# A minibinder for a Spirochaetales protein, substitution by substitution

An arginine stood on a strand of the target, a positive charge in a site otherwise rich in acidic and hydrophobic side chains. The target was a large polyvalent protein-associated domain-containing protein from a Spirochaetales bacterium, possibly just one domain of it, and the binder was a helical minibinder of 85 residues. All structures and binding outcomes described here came from calculation, not experiment.

Target sequence: MNIKHKAYIINNSAYLYLLDFEDNYDYTFYTDNYLVMDTGRIAKEQYSFDEALSEVLKKHYLKPENIVALSAEGTQELINHVDDYELVNIL

Starting binder: NRRKEAIEEIEKILRIFDRAHKEGKLGDKDVIDEMEELVDKAEDEDVKELGRKLLEKIKEKPTFTDKEETRIRIAIRIALEKKYA

This is the structural model for those sequences.
């Protein structure tokens, strides 16, 4: 399916968020307090969404059992908590 | 739909940003002008605001690490997604 964005809770605490861009899947890990831990991207030409998720998990020493997919509503709730202020400060 | 159109608009701007970053050309006038044109043409007011913020930062500091560039792209997309919740 064409997934625009998707979030996962990690060990009932932290979060993984994936974004569907034209050429890449971009990802961000957040703490349980919604602070950015890490970011990266996976090229779509080499990876499907499921393969990109698998690669991100491997790189961060996580297994499928460590994550639970959030609903679309839960994904939206996560991004509502991340602060637009971070964009202003990063720039 | 409005969400799809806004995402398409911001992704055009972000593609130029990413390409110019990879080529080391973010400070070039023609890159700035191209991005400004897309911002001016954008119909979505949130796309215009986010594009202007990005351009302001590029004009202030035209170089970013690869990690900074990726964080900026994600933050911009998240800010837009919040509007269409």
């Amino acid at each position: 399916m064409n997934i625009k964005h998707k979030a996962y809770i990690i060990n009932n605490s932290a979060y993984l968020y994936l974004l569907d861009f034209e050429d890449n899947y971009d990802y961000t890990f957040y703490t349980d307090n919604y602070l950015v831990m890490d970011t990266g991207r996976i090229a779509k030409e080499q990876y499907s969404f499921d393969e990109a998720l698998s690669e991100v998990l491997k790189k961060h020493y996580l297994k499928p059992e460590n994550i639970v997919a959030l609903s679309a509503e839960g994904t939206q709730e996560l991004i509502n908590h991340v602060d637009d202020y971070e964009l202003v400060n990063i720039l | 739909n409005r969400r799809k159109e806004a995402i398409e608009e911001i992704e055009k701007i972000l593609r130029i940003f990413d390409r110019a970053h990879k080529e080391g050309k973010l400070g070039d006038k023609d890159v700035i002008d191209e991005m400004e044109e897309l911002v001016d043409k954008a119909e979505d007011e949130d796309v215009k605001e986010l594009g202007r913020k990005l351009l302001e930062k590029i004009k202030e500091k035209p170089t970013f690490t690869d990690k900074e560039e990726t964080r900026i792209r994600i933050a911009i997309r998240i800010a837009l997604e919040k509007k269409y919740a």

In the starting model, the binder's fourth helix lay across the target's strands and helical residues, flanked by contacts from its first and third helices. The target's arginine, Arg41, paired with binder Asp18 and Glu69. Each step altered the running best and was compared with it.

## 1. p.Ala75Ile

With p.Ala75Ile, predicted binding was essentially unchanged. In the binder's fourth helix, alanine had only grazed target Leu87, whereas isoleucine rested against both Leu87 and Glu86. Binder Leu14 meanwhile lost target Phe21, and the starting design remained the running best.

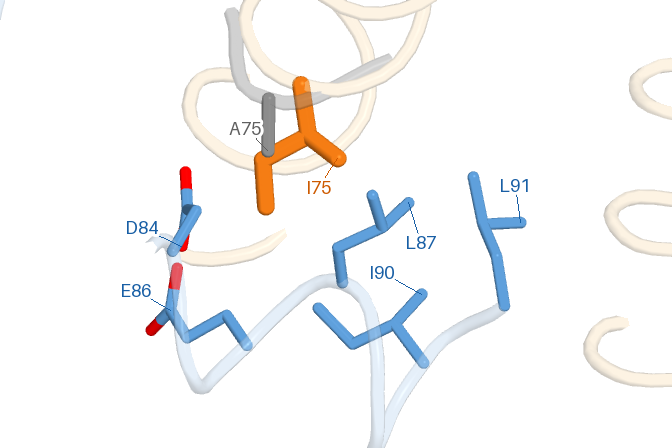
Binder p.Ala75Ile near target Glu86 and Leu87, with the old side chain gray, the new one orange and target residues blue. Throughout, dashed lines are the polar contacts of just the one model drawn; a bond that most other predictions lack is treated as absent in the text.

## 2. p.Arg73Gln/p.Glu81Ser

The pair p.Arg73Gln/p.Glu81Ser was disfavored by the calculation. In the fourth helix, Arg73 had formed a salt bridge with target Asp26, while Glu81 had brushed target His5, Gln76 and Ile79. The variant could not be placed reliably, and neither substitution could be blamed individually.

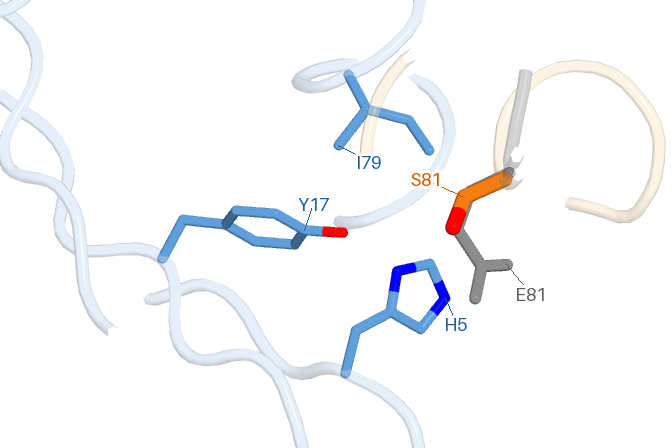
Binder p.Glu81Ser, laid onto the earlier design's pose, with target His5, Tyr17 and Ile79.

## 3. p.Asp18Glu/p.Ala75Leu

Combining p.Asp18Glu/p.Ala75Leu gave a poorer predicted binder. Asp18, in the first helix, had paired with target Arg41, and Ala75 had lain at the edge of target Leu87. Glutamate kept the charge and leucine added bulk, but without a dependable model of the complex the cause stayed unresolved.

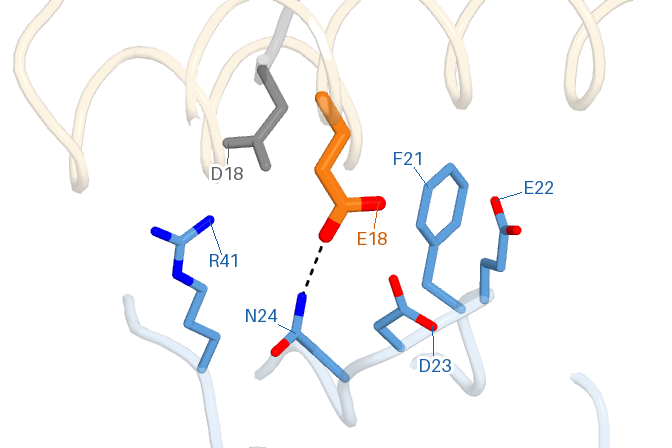
Binder p.Asp18Glu with target Phe21, Glu22 and Arg41.

## 4. p.Ile74Val

The substitution p.Ile74Val left predicted binding about level. Isoleucine, in the fourth helix, had leaned on target Asp26; valine kept that contact and also met Leu19. This strand surface apparently accepted either branched side chain, and isoleucine stayed.

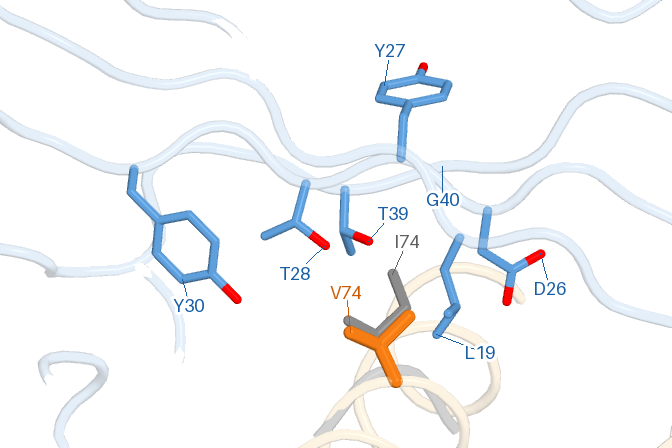
Binder p.Ile74Val with target Leu19, Asp26 and Tyr27.

## 5. p.Glu69Gln

The calculation was indifferent to p.Glu69Gln. The fourth-helix glutamate had formed a salt bridge with target Arg41, which neutral glutamine scarcely reached, and binder Thr70 lost its hydrogen bond to that arginine. These polar links seemed dispensable, although the substitution was not adopted.

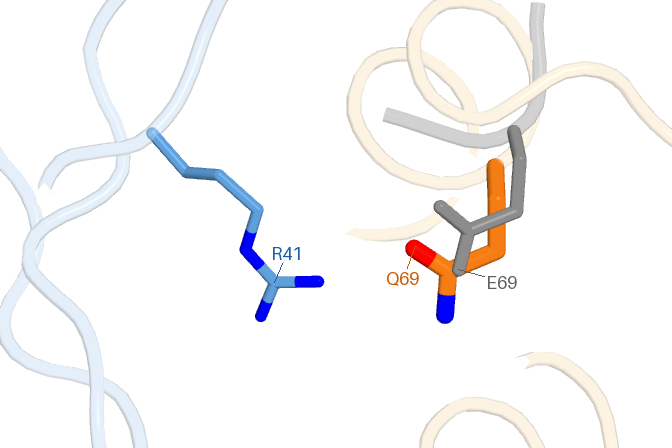
Binder p.Glu69Gln beside target Arg41.

## 6. p.Arg3Gln/p.Ile72Glu

With p.Arg3Gln/p.Ile72Glu, the modelled interface neither improved nor deteriorated. Binder position 3, in the first helix, had no lasting target contact in either form. In the fourth helix, glutamate gave up isoleucine's hold on target Ile90, a hydrophobic contact that was perhaps peripheral. Neither substitution was kept.

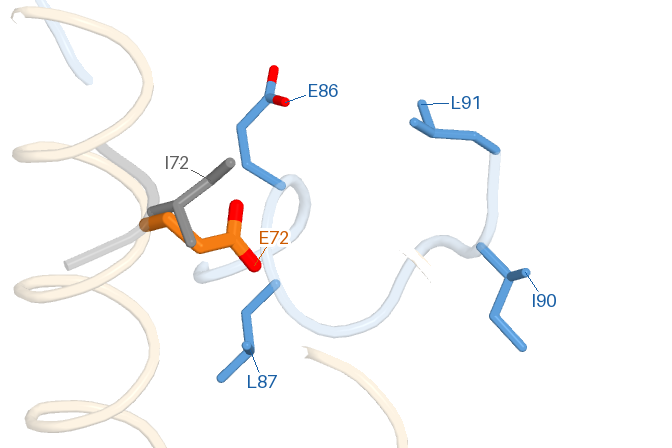
Binder p.Ile72Glu with target Leu87, Ile90 and Leu91.

## 7. p.Ile78Leu

Introducing p.Ile78Leu produced a comparable predicted binder. Isoleucine had extended from the fourth helix to target Tyr17 and Val82; leucine kept Tyr17 but exchanged Val82 for Ile79. One hydrophobic contact seemed simply to replace another, and the running best stood.

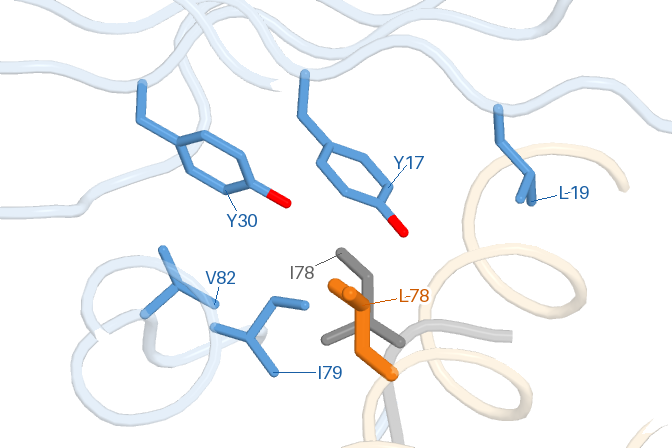
Binder p.Ile78Leu among target Tyr17, Ile79 and Val82.

## 8. p.Arg73Tyr

Predicted binding was weaker with p.Arg73Tyr. Arginine had paired with target Asp26 despite the nearby positive charge of target Arg41, and the tyrosine variant had no trustworthy placement. Together with step 2, this suggested that the salt bridge outweighed the repulsion.

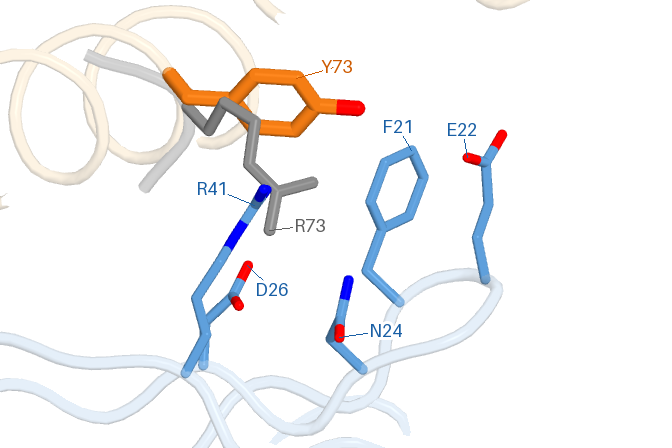
Binder p.Arg73Tyr with target Phe21, Asp26 and Arg41.

## 9. p.Ala75Gln

The substitution p.Ala75Gln made no appreciable difference to predicted binding. Glutamine lay more fully against target Leu87 than alanine had, while binder Arg71 lost target Thr39. As in step 1, a larger side chain fitted without evident benefit, and alanine stayed.

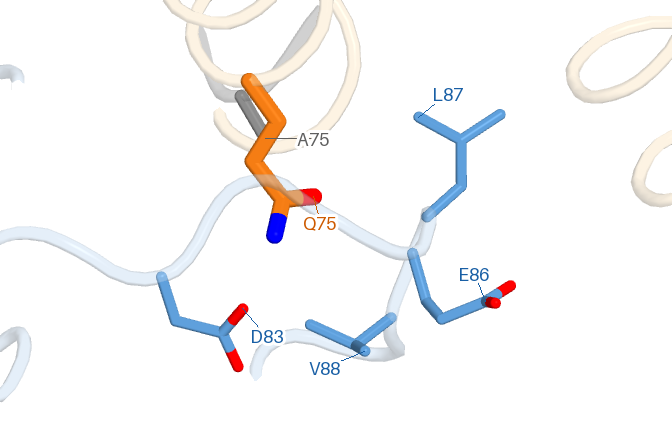
Binder p.Ala75Gln near target Glu86 and Leu87.

## 10. p.Glu81Phe

With p.Glu81Phe, predicted binding was much stronger. Glutamate had only skimmed target His5, Gln76 and Ile79, whereas the aromatic ring settled against Ile3, His5 and Ile79. Binder Ile7 and Glu11, in the first helix, also reached target Ile3. A largely nonpolar patch probably suited the ring far better than a carboxylate, which is costly to strip of water. This became the running best.

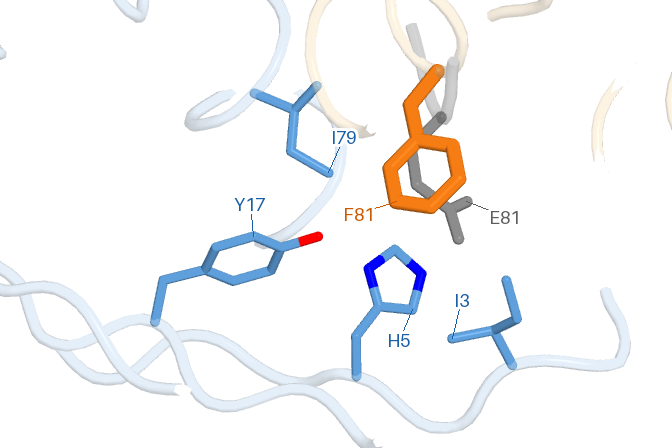
Binder p.Glu81Phe among target Ile3, His5 and Ile79.

## 11. p.Ile78Met

The modelled interface improved with p.Ile78Met. In the Phe81 background, isoleucine had engaged only target Tyr17; methionine added Tyr30, Ile79 and Val82. Its long, flexible chain plausibly followed this hydrophobic surface better than the branched isoleucine or leucine. Binder Arg77 also gained a salt bridge with target Asp20, and methionine was carried forward.

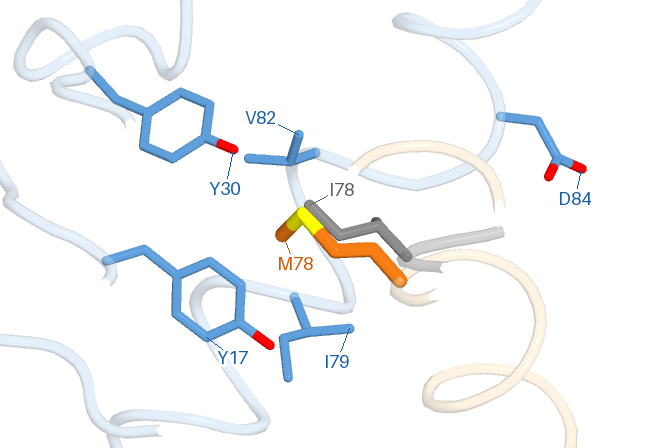
Binder p.Ile78Met among target Tyr17, Tyr30, Ile79 and Val82.

## 12. p.Lys53Arg

The substitution p.Lys53Arg was predicted to boost binding. Lysine, in the third helix, had made no persistent contact, but arginine lay against target Leu91. Binder Leu50 gained target Leu87 as Ala75 lost it. Since the charge was unchanged, the benefit probably came from arginine's reach and broad, flat end. It joined the running best.

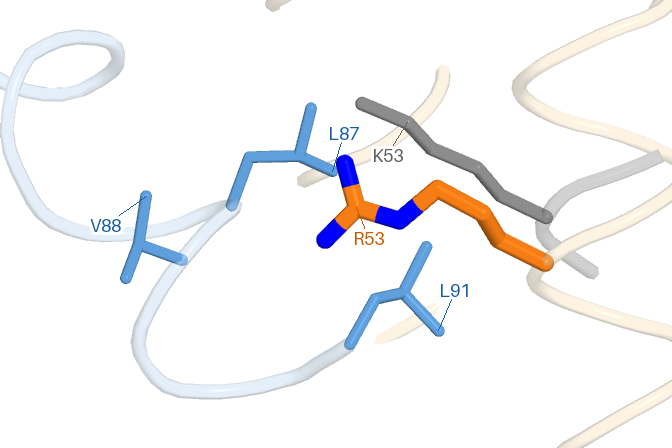
Binder p.Lys53Arg near target Leu87 and Leu91.

## 13. p.Arg71Ala

With p.Arg71Ala, the modelled interface deteriorated sharply. The fourth-helix arginine had lain along target Val36, Glu86 and Ile90 and formed a salt bridge with Glu86. Alanine made only glancing contact with target Thr39 and Ile90. Losing both packing and charge pairing likely explained the drop, and arginine was retained.

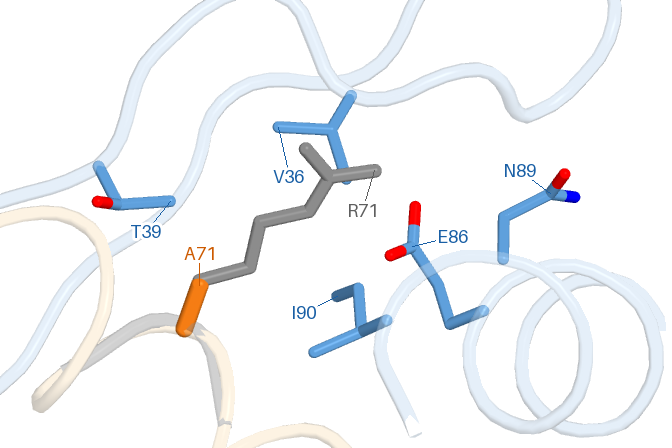
Binder p.Arg71Ala with target Val36, Glu86 and Ile90.

## 14. p.Glu11Leu

Predicted binding held steady with p.Glu11Leu. In the first helix, leucine kept glutamate's contacts with target Ile3 and Phe21 and removed a negative charge near target Glu22. The contacts did not explain why this brought no gain, and the substitution was set aside.

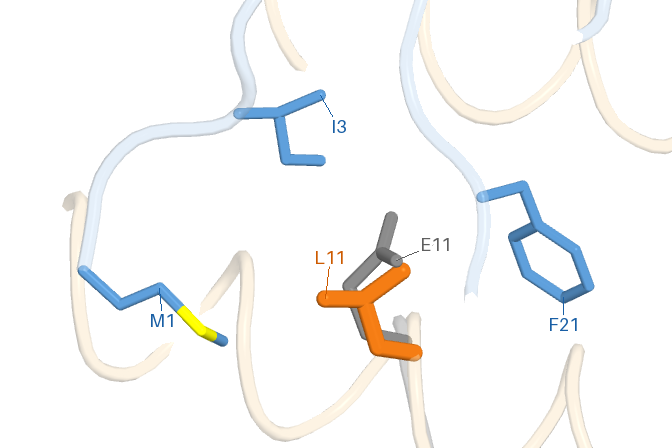
Binder p.Glu11Leu with target Met1, Ile3 and Phe21.

## 15. p.Ala79Glu

The substitution p.Ala79Glu was predicted to diminish binding. The fourth-helix alanine had lightly touched target Asp83 and Leu87. Glutamate hydrogen-bonded to the backbone of target Asp84 but brought like charges together, and the third helix lost contacts with target Leu87, Ile90 and Leu91. Repulsion from this acidic stretch was a plausible cause, and the running best stood.

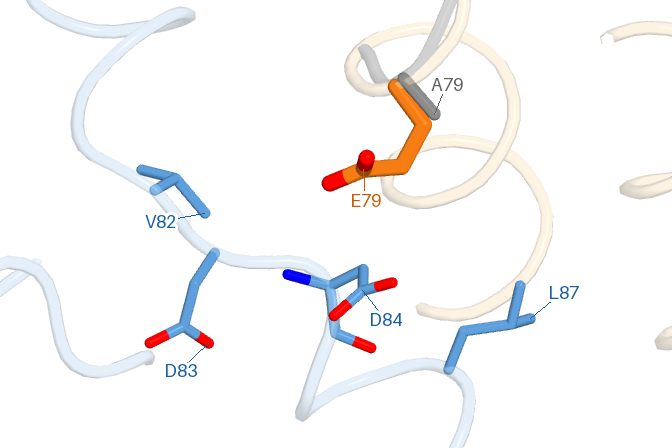
Binder p.Ala79Glu near target Asp83, Asp84 and Leu87.

## 16. p.Arg15Ser

The calculation neither favored nor disfavored p.Arg15Ser. The first-helix arginine had lain against target Glu22 in a salt bridge, and serine offered a hydrogen bond instead. This loop residue apparently accepted either partner, and arginine stayed.

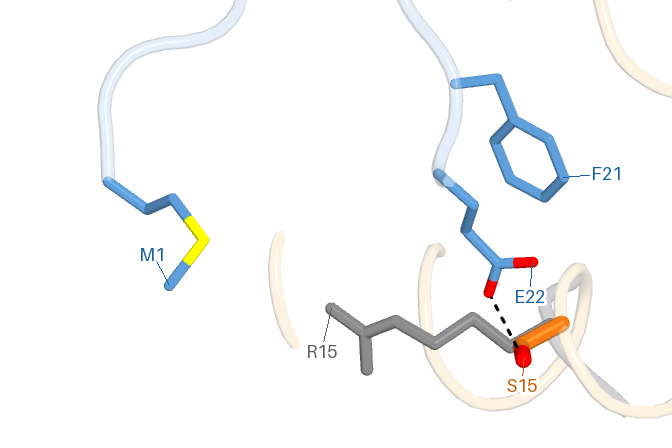
Binder p.Arg15Ser with target Phe21 and Glu22.

## 17. p.Glu11Met/p.Ala79Arg

Together, p.Glu11Met/p.Ala79Arg gave a better predicted binder. Met11 kept target Ile3 and Phe21, added Met1 and removed the like charge near Glu22. Arg79 replaced alanine's faint contacts with packing against target Asp83 and Leu87 and a salt bridge to Asp83. Both changes made chemical sense, but neither was tried alone, so their shares remained unknown. Both were kept.

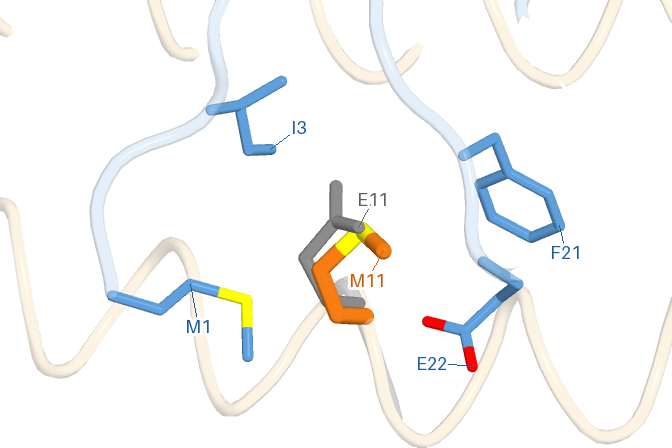
Binder p.Glu11Met with target Met1, Ile3, Phe21 and Glu22.

## The resulting design

The overall best carried p.Glu11Met/p.Lys53Arg/p.Ile78Met/p.Ala79Arg/p.Glu81Phe. Its predicted binding was far stronger than that of the starting design, and its interface was modelled with confidence.

Final binder: NRRKEAIEEIMKILRIFDRAHKEGKLGDKDVIDEMEELVDKAEDEDVKELGRRLLEKIKEKPTFTDKEETRIRIAIRMRLFKKYA

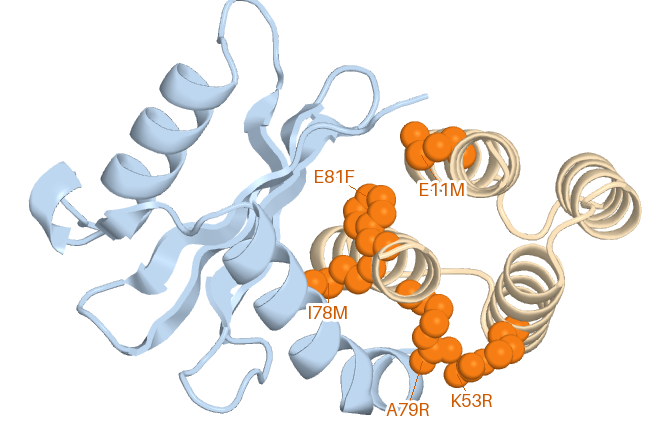
The whole final complex, with the target pale blue, the binder pale orange and side chains that differ from the start as orange spheres.

## What the target asked of a binder

The predictions favored a fourth helix that combined hydrophobic coverage with well-placed positive charges. Binder position 81 was best served by an aromatic ring against target Ile3, His5 and Ile79, and position 78 by flexible methionine against target Tyr17, Ile79 and Val82. Arginine was favored at position 71, beside target Glu86 and Ile90, and at position 73, opposite target Asp26.

On the flanks, the calculation preferred arginine to lysine at binder position 53, against target Leu91. Methionine at position 11, by the target's amino terminus, and arginine at position 79, by target Asp83, were favored as a pair. Binder positions 15, 69, 72 and 74 tolerated the replacements tried, and extra bulk at position 75 brought no predicted gain.

The predictions argued against truncating binder Arg71, replacing Arg73 with an uncharged residue, or placing an acidic side chain at position 79 beside target Asp83 and Asp84.